The target was a bacterial VapC family toxin from a type II toxin-antitoxin system, and the binder was a 122-residue nanobody.

Target sequence: MNRVVLLDTGIIGLITNPKRAPESLACNCWLQTLIKAGIRVILPEIADYEVRRELLRANKIKGIKRLDELANSIEYLAITTDAMRKAALFWAQARQQGQII

Starting design: QLQLVESGGGLVQAGGSLRLSCTASGFTLRMGWFRQGPGKEREFVASILWITGRTYYADSVKGRFTISRDNAKNTLYLQMNSLKSEDTAVYYCATPTLLVADYDDPDEYDYWGKGTRVTVSS

Predicted starting complex, target first:
């Protein structure tokens, strides 16, 4: 079974932080390690929306630019009927096999 | 250590074309071209995301320059058409440490080639 990593809002917030705090740098290095290893790293549109909404409310223009770069840099899971059905299947398969995700 | 080697610079008349190349010695996720004209700050020209192939251009070169890649050769290209005297500069190939970076900010790039000179005569 191929490994897939879906980014959550906390991780996305760290990756898009322009200040480059140690946690943000570590998260960025972790992301690059996954990509180099051929692991599918996916930005879900719902997580993009949640982070983007907060960045827009707080007028974080540099964070928005970095979120756009992330969305352009990795696989993007759009909100579609097919995407939601695939997510449900992945969730159900993980539960049947005892996996956390 | 990652090394970047540019080539393809030279003297060309206005309206002419040149193709620059940059070979990387190791794994990269994003590469870009910057240039520095006489007495000017280093400025962004073009960038490409290595995995997706998405491209970015400075407004001053959009429509005239094309960035591309050859993954098998680990080589970045810049096709420069309709060259103008204001395109005269040393052109640098560069890569940032991090995938998610401000692609047009030279301070985000940690590895730089030595540059290749392009002179556009009128």
């Amino acid at each position: 079974m191929n490994r897939v990593v879906l980014l959550d809002t906390g991780i996305i917030g760290l990756i898009t932080n322009p200040k480059r705090a140690p946690e943000s740098l570590a998260c960025n290095c972790w992301l690059q390690t996954l990509i180099k290893a051929g692991i599918r790293v996916i930005l879900p549109e719902i997580a993009d929306y949640e982070v983007r909404r907060e960045l827009l409310r707080a007028n974080k223009i540099k964070g928005i630019k970095r979120l756009d770069e992330l969305a352009n840099s990795i696989e993007y899971l759009a909100i579609t009927t097919d995407a939601m059905r695939k997510a449900a299947l992945f969730w159900a398969q993980a539960r049947q096999q005892g996996q956390i995700i | 250590q990652l090394q970047l080697v540019e080539s393809g610079g030279g003297l060309v008349q206005a309206g002419g074309s040149l193709r620059l190349s940059c070979t990387a010695s190791g794994f990269t996720l994003r590469m870009g071209w910057f240039r520095q004209g006489p007495g000017k700050e280093r400025e962004f020209v073009a960038s490409i995301l290595w995995i997706t192939g998405r491209t970015y251009y400075a407004d001053s070169v959009k429509g005239r320059f094309t960035i591309s890649r050859d993954n098998a050769k680990n080589t970045l290209y810049l096709q420069m058409n309709s060259l103008k005297s204001e395109d005269t500069a040393v052109y640098y190939c560069a890569t940032p440490t991090l995938l998610v970076a401000d692609y047009d900010d030279p301070d985000e790039y940690d590895y730089w080639g030595k540059g290749t000179r392009v002179t556009v005569s009128s």

All structures and binding outcomes here were computed, and none was measured. Numbering runs sequentially along each chain, not by an antibody scheme.

The starting nanobody sat against a largely helical surface. Its R30, Y56 and Y103 converged on target E69, with binder L49 and R54 nearby against target N72. Binder residues 97 to 100 reached from target N28 and Q32 to the hydrophobic I15 and L70, while binder D102, D104 and E108 formed salt bridges with target K65 or R66.

## Candidate 1: R54→K, T97→V, Y103→P

Originally, binder R54 rested on target N72, the T97 backbone hydrogen-bonded to target Q32, and Y103 lay against target E69. With all three replaced, the candidate was expected to be a stronger binder and became the best design so far. Those contacts survived, and binder L29 and I51 reached target I35, although binder D104 lost its salt bridge. No single replacement could be credited.

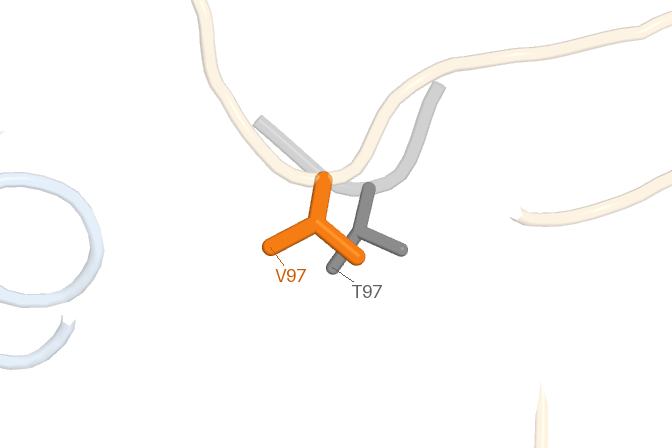
T97→V is shown with the old side chain gray and the new one orange; target residues, blue in the close-ups, were too distant to draw here. Throughout, dashed lines are the polar contacts of just the one model drawn; the description keeps to bonds found in a majority of the models.

## Candidate 2: K54→R

Binder K54, which touched target N72, was returned to arginine. Predicted binding stayed about the same, so lysine was retained. Arginine touched N72 too, suggesting that either long, basic side chain served.

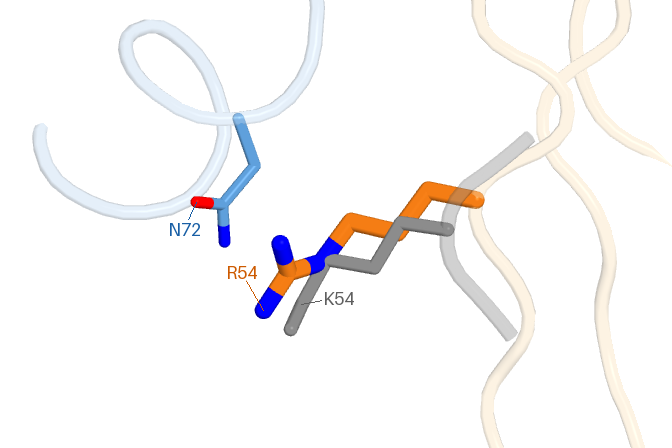
K54→R beside target N72.

## Candidate 3: L49→Y

Tyrosine replaced binder L49, which lay against target N72 and S73. The result was expected to bind about equally well and was not kept. Y49 preserved both contacts and hydrogen-bonded to target E69, but binder Y56 lost its own bond to E69, perhaps cancelling the gain.

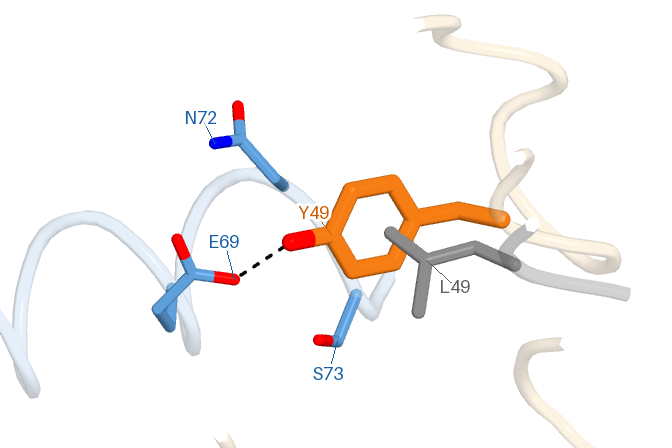
L49→Y with target E69, N72 and S73.

## Candidate 4: V100→Q

Binder V100 nestled among target I15, R66, E69 and L70. Glutamine left expected binding essentially unchanged, and valine stayed. Q100 kept those neighbours and hydrogen-bonded to target N28 and the I15 backbone, which may only have repaid the cost of taking an amide out of water.

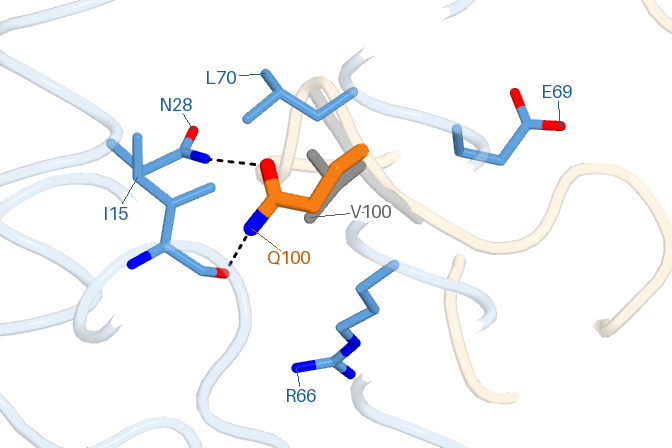
V100→Q among target I15, N28, R66, E69 and L70.

## Candidate 5: F27→W, V100→F, D102→W

Larger aromatics replaced binder F27, on target K36; V100, by target I15 and L70; and D102, salt-bridged to target K65. Neither a stronger nor a weaker binder was expected, and the set was dropped. W27 added target Q32, and F100 added target L31 and S73, while W102 touched K65 without pairing charges. Extra packing may have balanced the lost salt bridge.

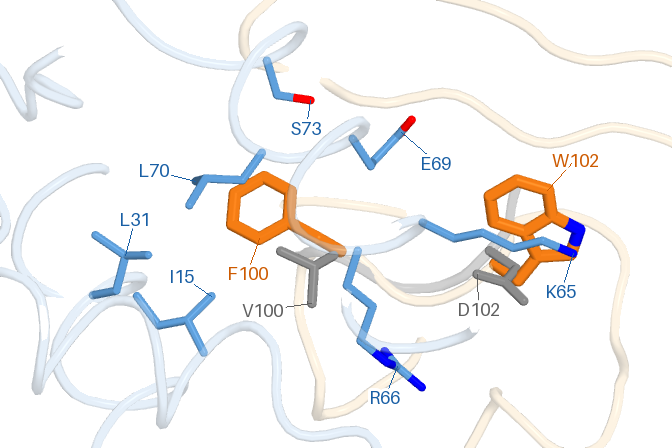
V100→F and D102→W with target residues including I15, L31, K65 and L70.

## Candidate 6: F27→T, R30→S, E108→R

Binder F27 touched target K36, R30 paired with target E69, and E108 paired with target K62 and R66. This combination was expected to be a far weaker binder and was discarded. It could not be placed reliably on the target, so its contacts were unknown. Removing one charge pair while reversing another plausibly contributed.

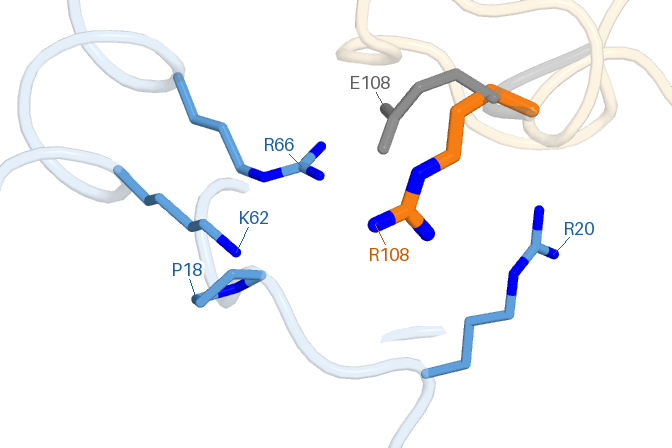
E108→R with target P18, R20, K62 and R66.

## Candidate 7: V97→E

Binder V97 hydrogen-bonded to target Q32 through its backbone. With glutamate there, a stronger binder was expected, and this became the best design so far. E97 formed a salt bridge with R20 in a target loop. Its length and charge probably secured a partner that neither threonine nor valine had engaged.

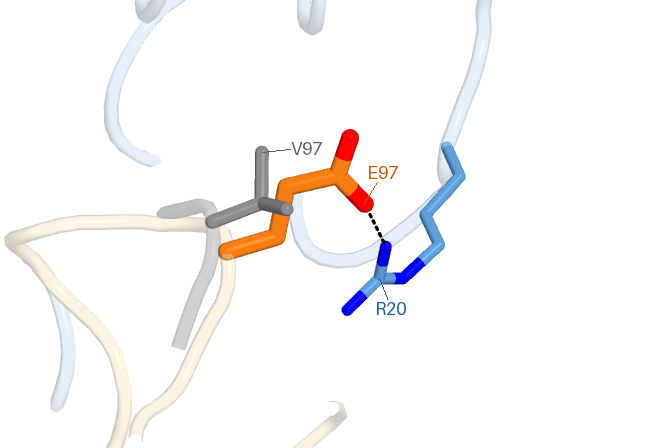
V97→E beside target R20.

## Candidate 8: V100→R

Arginine took the place of binder V100, then touching target I15, R66 and L70. The candidate was expected to be a much weaker binder, so valine remained. R100 sat close to target R66, and binder Y56 lost contact with target E69. Since glutamine and phenylalanine had been accommodated, charge repulsion seemed a likelier cause than size alone.

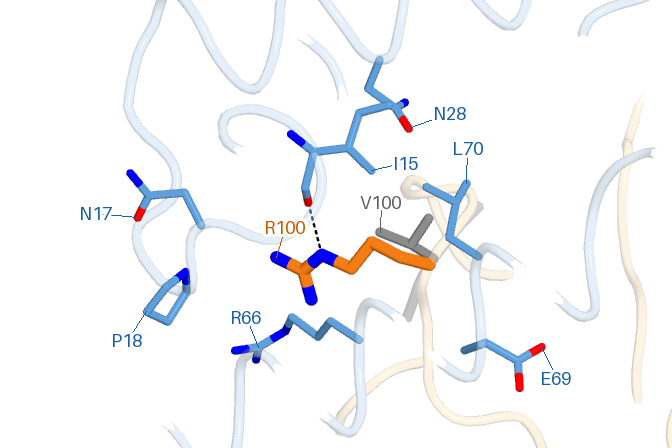
V100→R among target residues including I15, R66, E69 and L70.

## Candidate 9: L29→G, L99→Y, P103→K

Binder L29 and L99 both contacted target Q32, L99 also met target S73, and P103 rested on target E69. Replacing them gave what was expected to be a far weaker binder, which was set aside. No dependable pose emerged. Glycine and the loss of proline may have loosened the loops, or tyrosine may have crowded the interface.

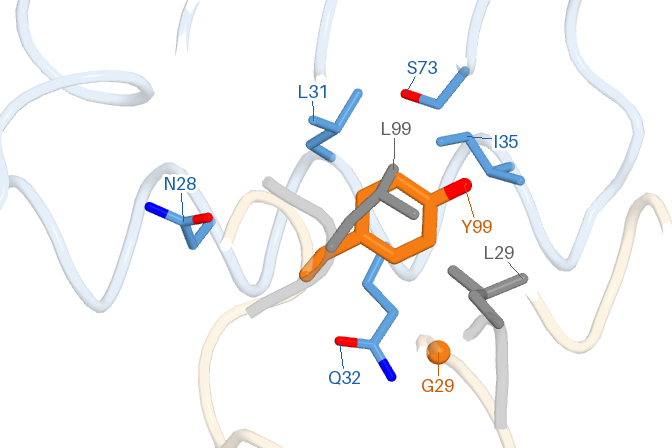
L99→Y and L29→G with target N28, L31, Q32, I35 and S73.

## Candidate 10: R30→Y

Binder R30 formed a salt bridge with target E69. The tyrosine variant was expected to be a weaker binder and was not carried forward. Y30 only grazed E69, the pose shifted, and binder Y56 also lost its hold on E69. A neutral ring apparently could not stand in for the positive charge.

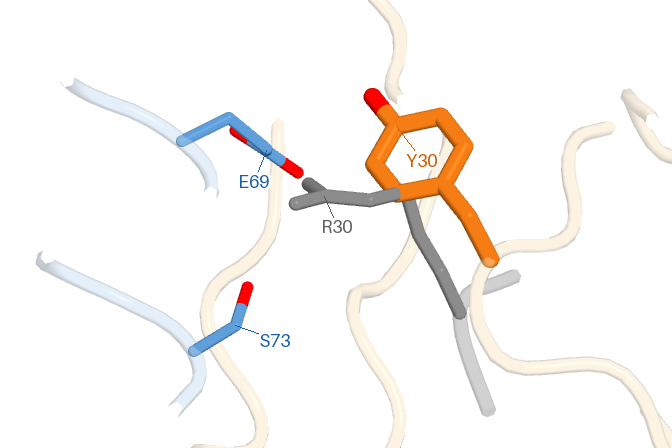
R30→Y near target E69 and S73.

## Candidate 11: T52→N, L98→N, P103→Y

Binder T52, L98 and P103 lay against target S73, N28 and E69, respectively. A much weaker binder was expected from these replacements, and none was kept. The modelled placement was too uncertain for contacts to explain the drop or single out a cause.

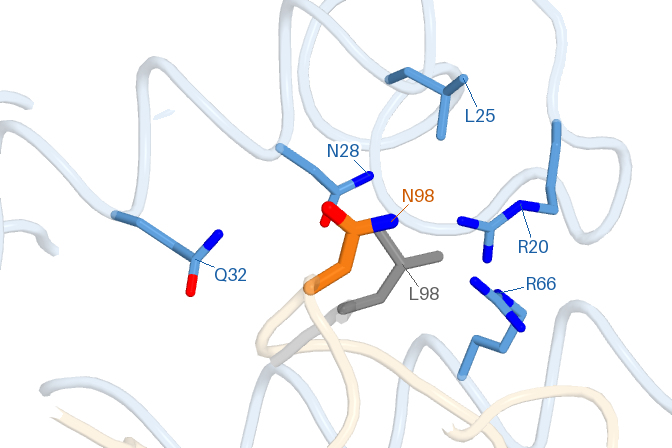
L98→N with target R20, L25, N28, Q32 and R66.

## Candidate 12: R30→T

Threonine replaced binder R30, the charged partner of target E69. This candidate was expected to be a weaker binder, so arginine stayed. T30 made no lasting target contact. With both a small and a large neutral residue falling short, the salt bridge looked like the important feature.

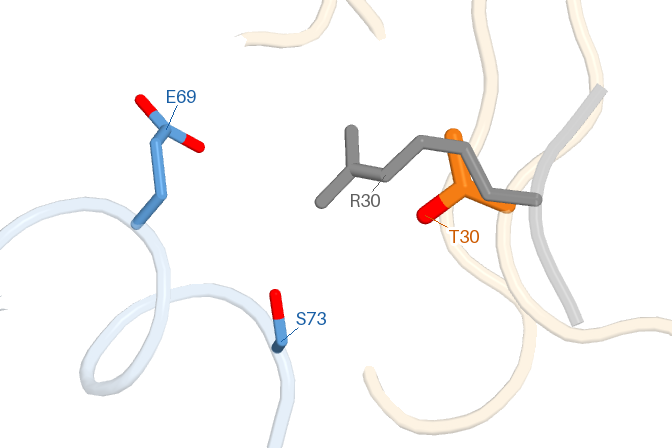
R30→T with target E69 and S73.

## Candidate 13: R30→M, Y56→F, D102→N

Binder R30 and D102 paired with target E69 and K65, respectively, while binder Y56 hydrogen-bonded to target E69 and N72. The triple replacement was expected to make a weaker binder and was dropped. M30 had no stable contact, F56 merely brushed N72, and N102 touched K65 without a salt bridge. Roughly similar shapes seemed insufficient without the charges and hydroxyl, though their shares could not be separated.

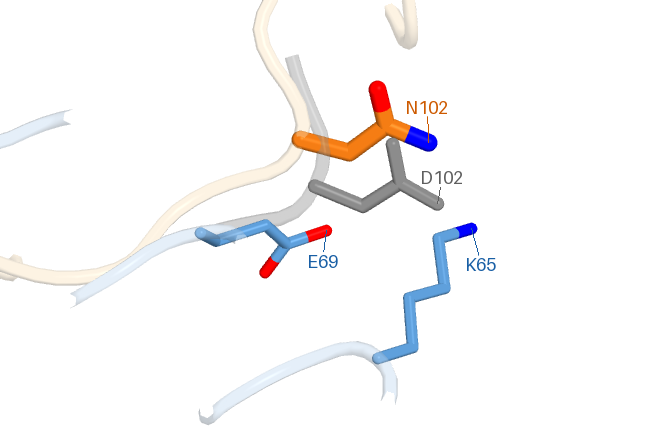
D102→N near target K65 and E69.

## Candidate 14: Y56→F, L98→D, V100→I

Binder Y56 bonded to target E69 and N72, L98 touched target N28, and V100 met target I15, R66 and L70. The expectation for this candidate was weaker binding, leaving candidate 7 the best design so far. D98 gained a hydrogen bond to N28 and a salt bridge to R66, and I100 retained valine's contacts. However, F56 scarcely reached its partners, and binder E97 and E108 lost salt bridges. These losses may have outweighed the gains.

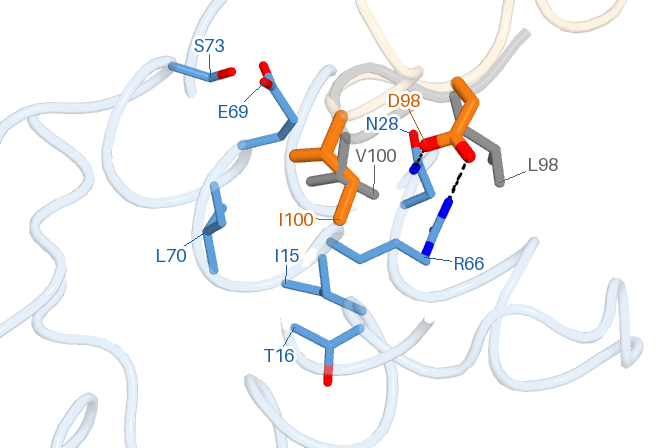
V100→I and L98→D with target residues including I15, N28, R66 and L70.

## Candidate 15: L49→G

Binder L49 leaned on target N72 and S73. With glycine, the nanobody was expected to be a weaker binder, and leucine was kept. G49 made no persistent contact, and binder E97 lost its salt bridge to target R20. As tyrosine had been tolerated, this position probably needed bulk.

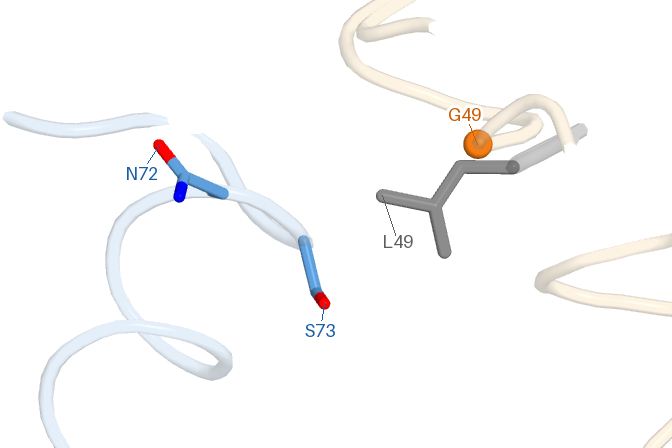
L49→G with target N72 and S73.

## Candidate 16: V100→P

Proline replaced binder V100, which contacted target I15, R66 and L70. This candidate was expected to be a stronger binder and became the best design so far. The pose shifted: P100 rested on target E69, and binder L99 took over valine's former neighbours. Binder T52 gained contacts with target I74 and the N72 backbone, while binder Y56 lost its bond to E69. Proline's restricted backbone may have favored this loop arrangement.

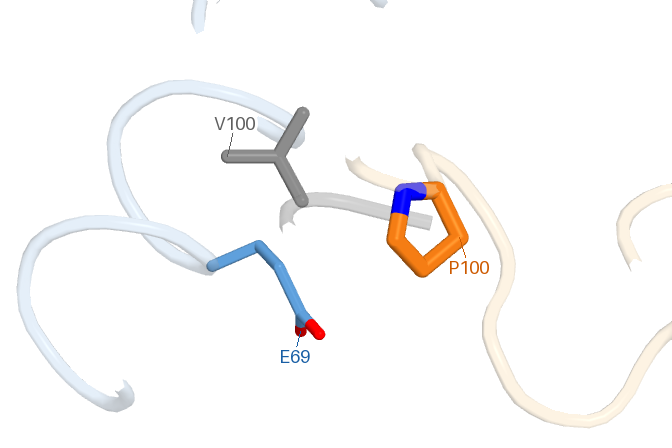
V100→P beside target E69, with the old binder superimposed on the new pose.

## The final design

Candidate 16 was the best overall. It carried R54→K, T97→E, V100→P and Y103→P, and was expected to be a far stronger binder than the start, with a confidently modelled interface.

Final sequence: QLQLVESGGGLVQAGGSLRLSCTASGFTLRMGWFRQGPGKEREFVASILWITGKTYYADSVKGRFTISRDNAKNTLYLQMNSLKSEDTAVYYCATPELLPADPDDPDEYDYWGKGTRVTVSS

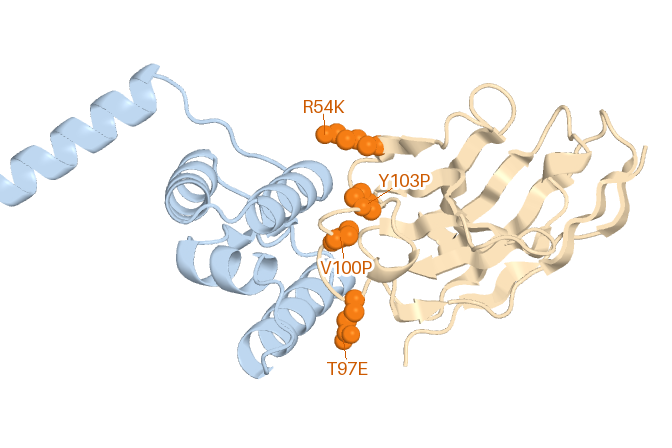
The whole final complex, with the target pale blue, the binder pale orange and side chains that differ from the start as orange spheres.

## What the target wanted

The predictions favored matched charges: arginine at binder position 30 for target E69, and glutamate at 97 for target R20. Binder D102 and D110 also paired with target K65 and R20 in the final model, though neither was tested alone.

They also favored a bulky residue at binder position 49 against target N72, and proline at 100, with the neighbouring L99 covering target I15 and L70. Lysine and arginine served equally at binder position 54. Extra hydrogen bonds or larger aromatics brought no automatic benefit.

The clearest things to avoid were a neutral residue at binder position 30, glycine at 49, and a positive charge at 100 beside target R66. Reversing the charge of binder E108 or removing the Y56 hydroxyl also looked unfavorable, but these were tried only alongside other replacements and before the final shift in pose.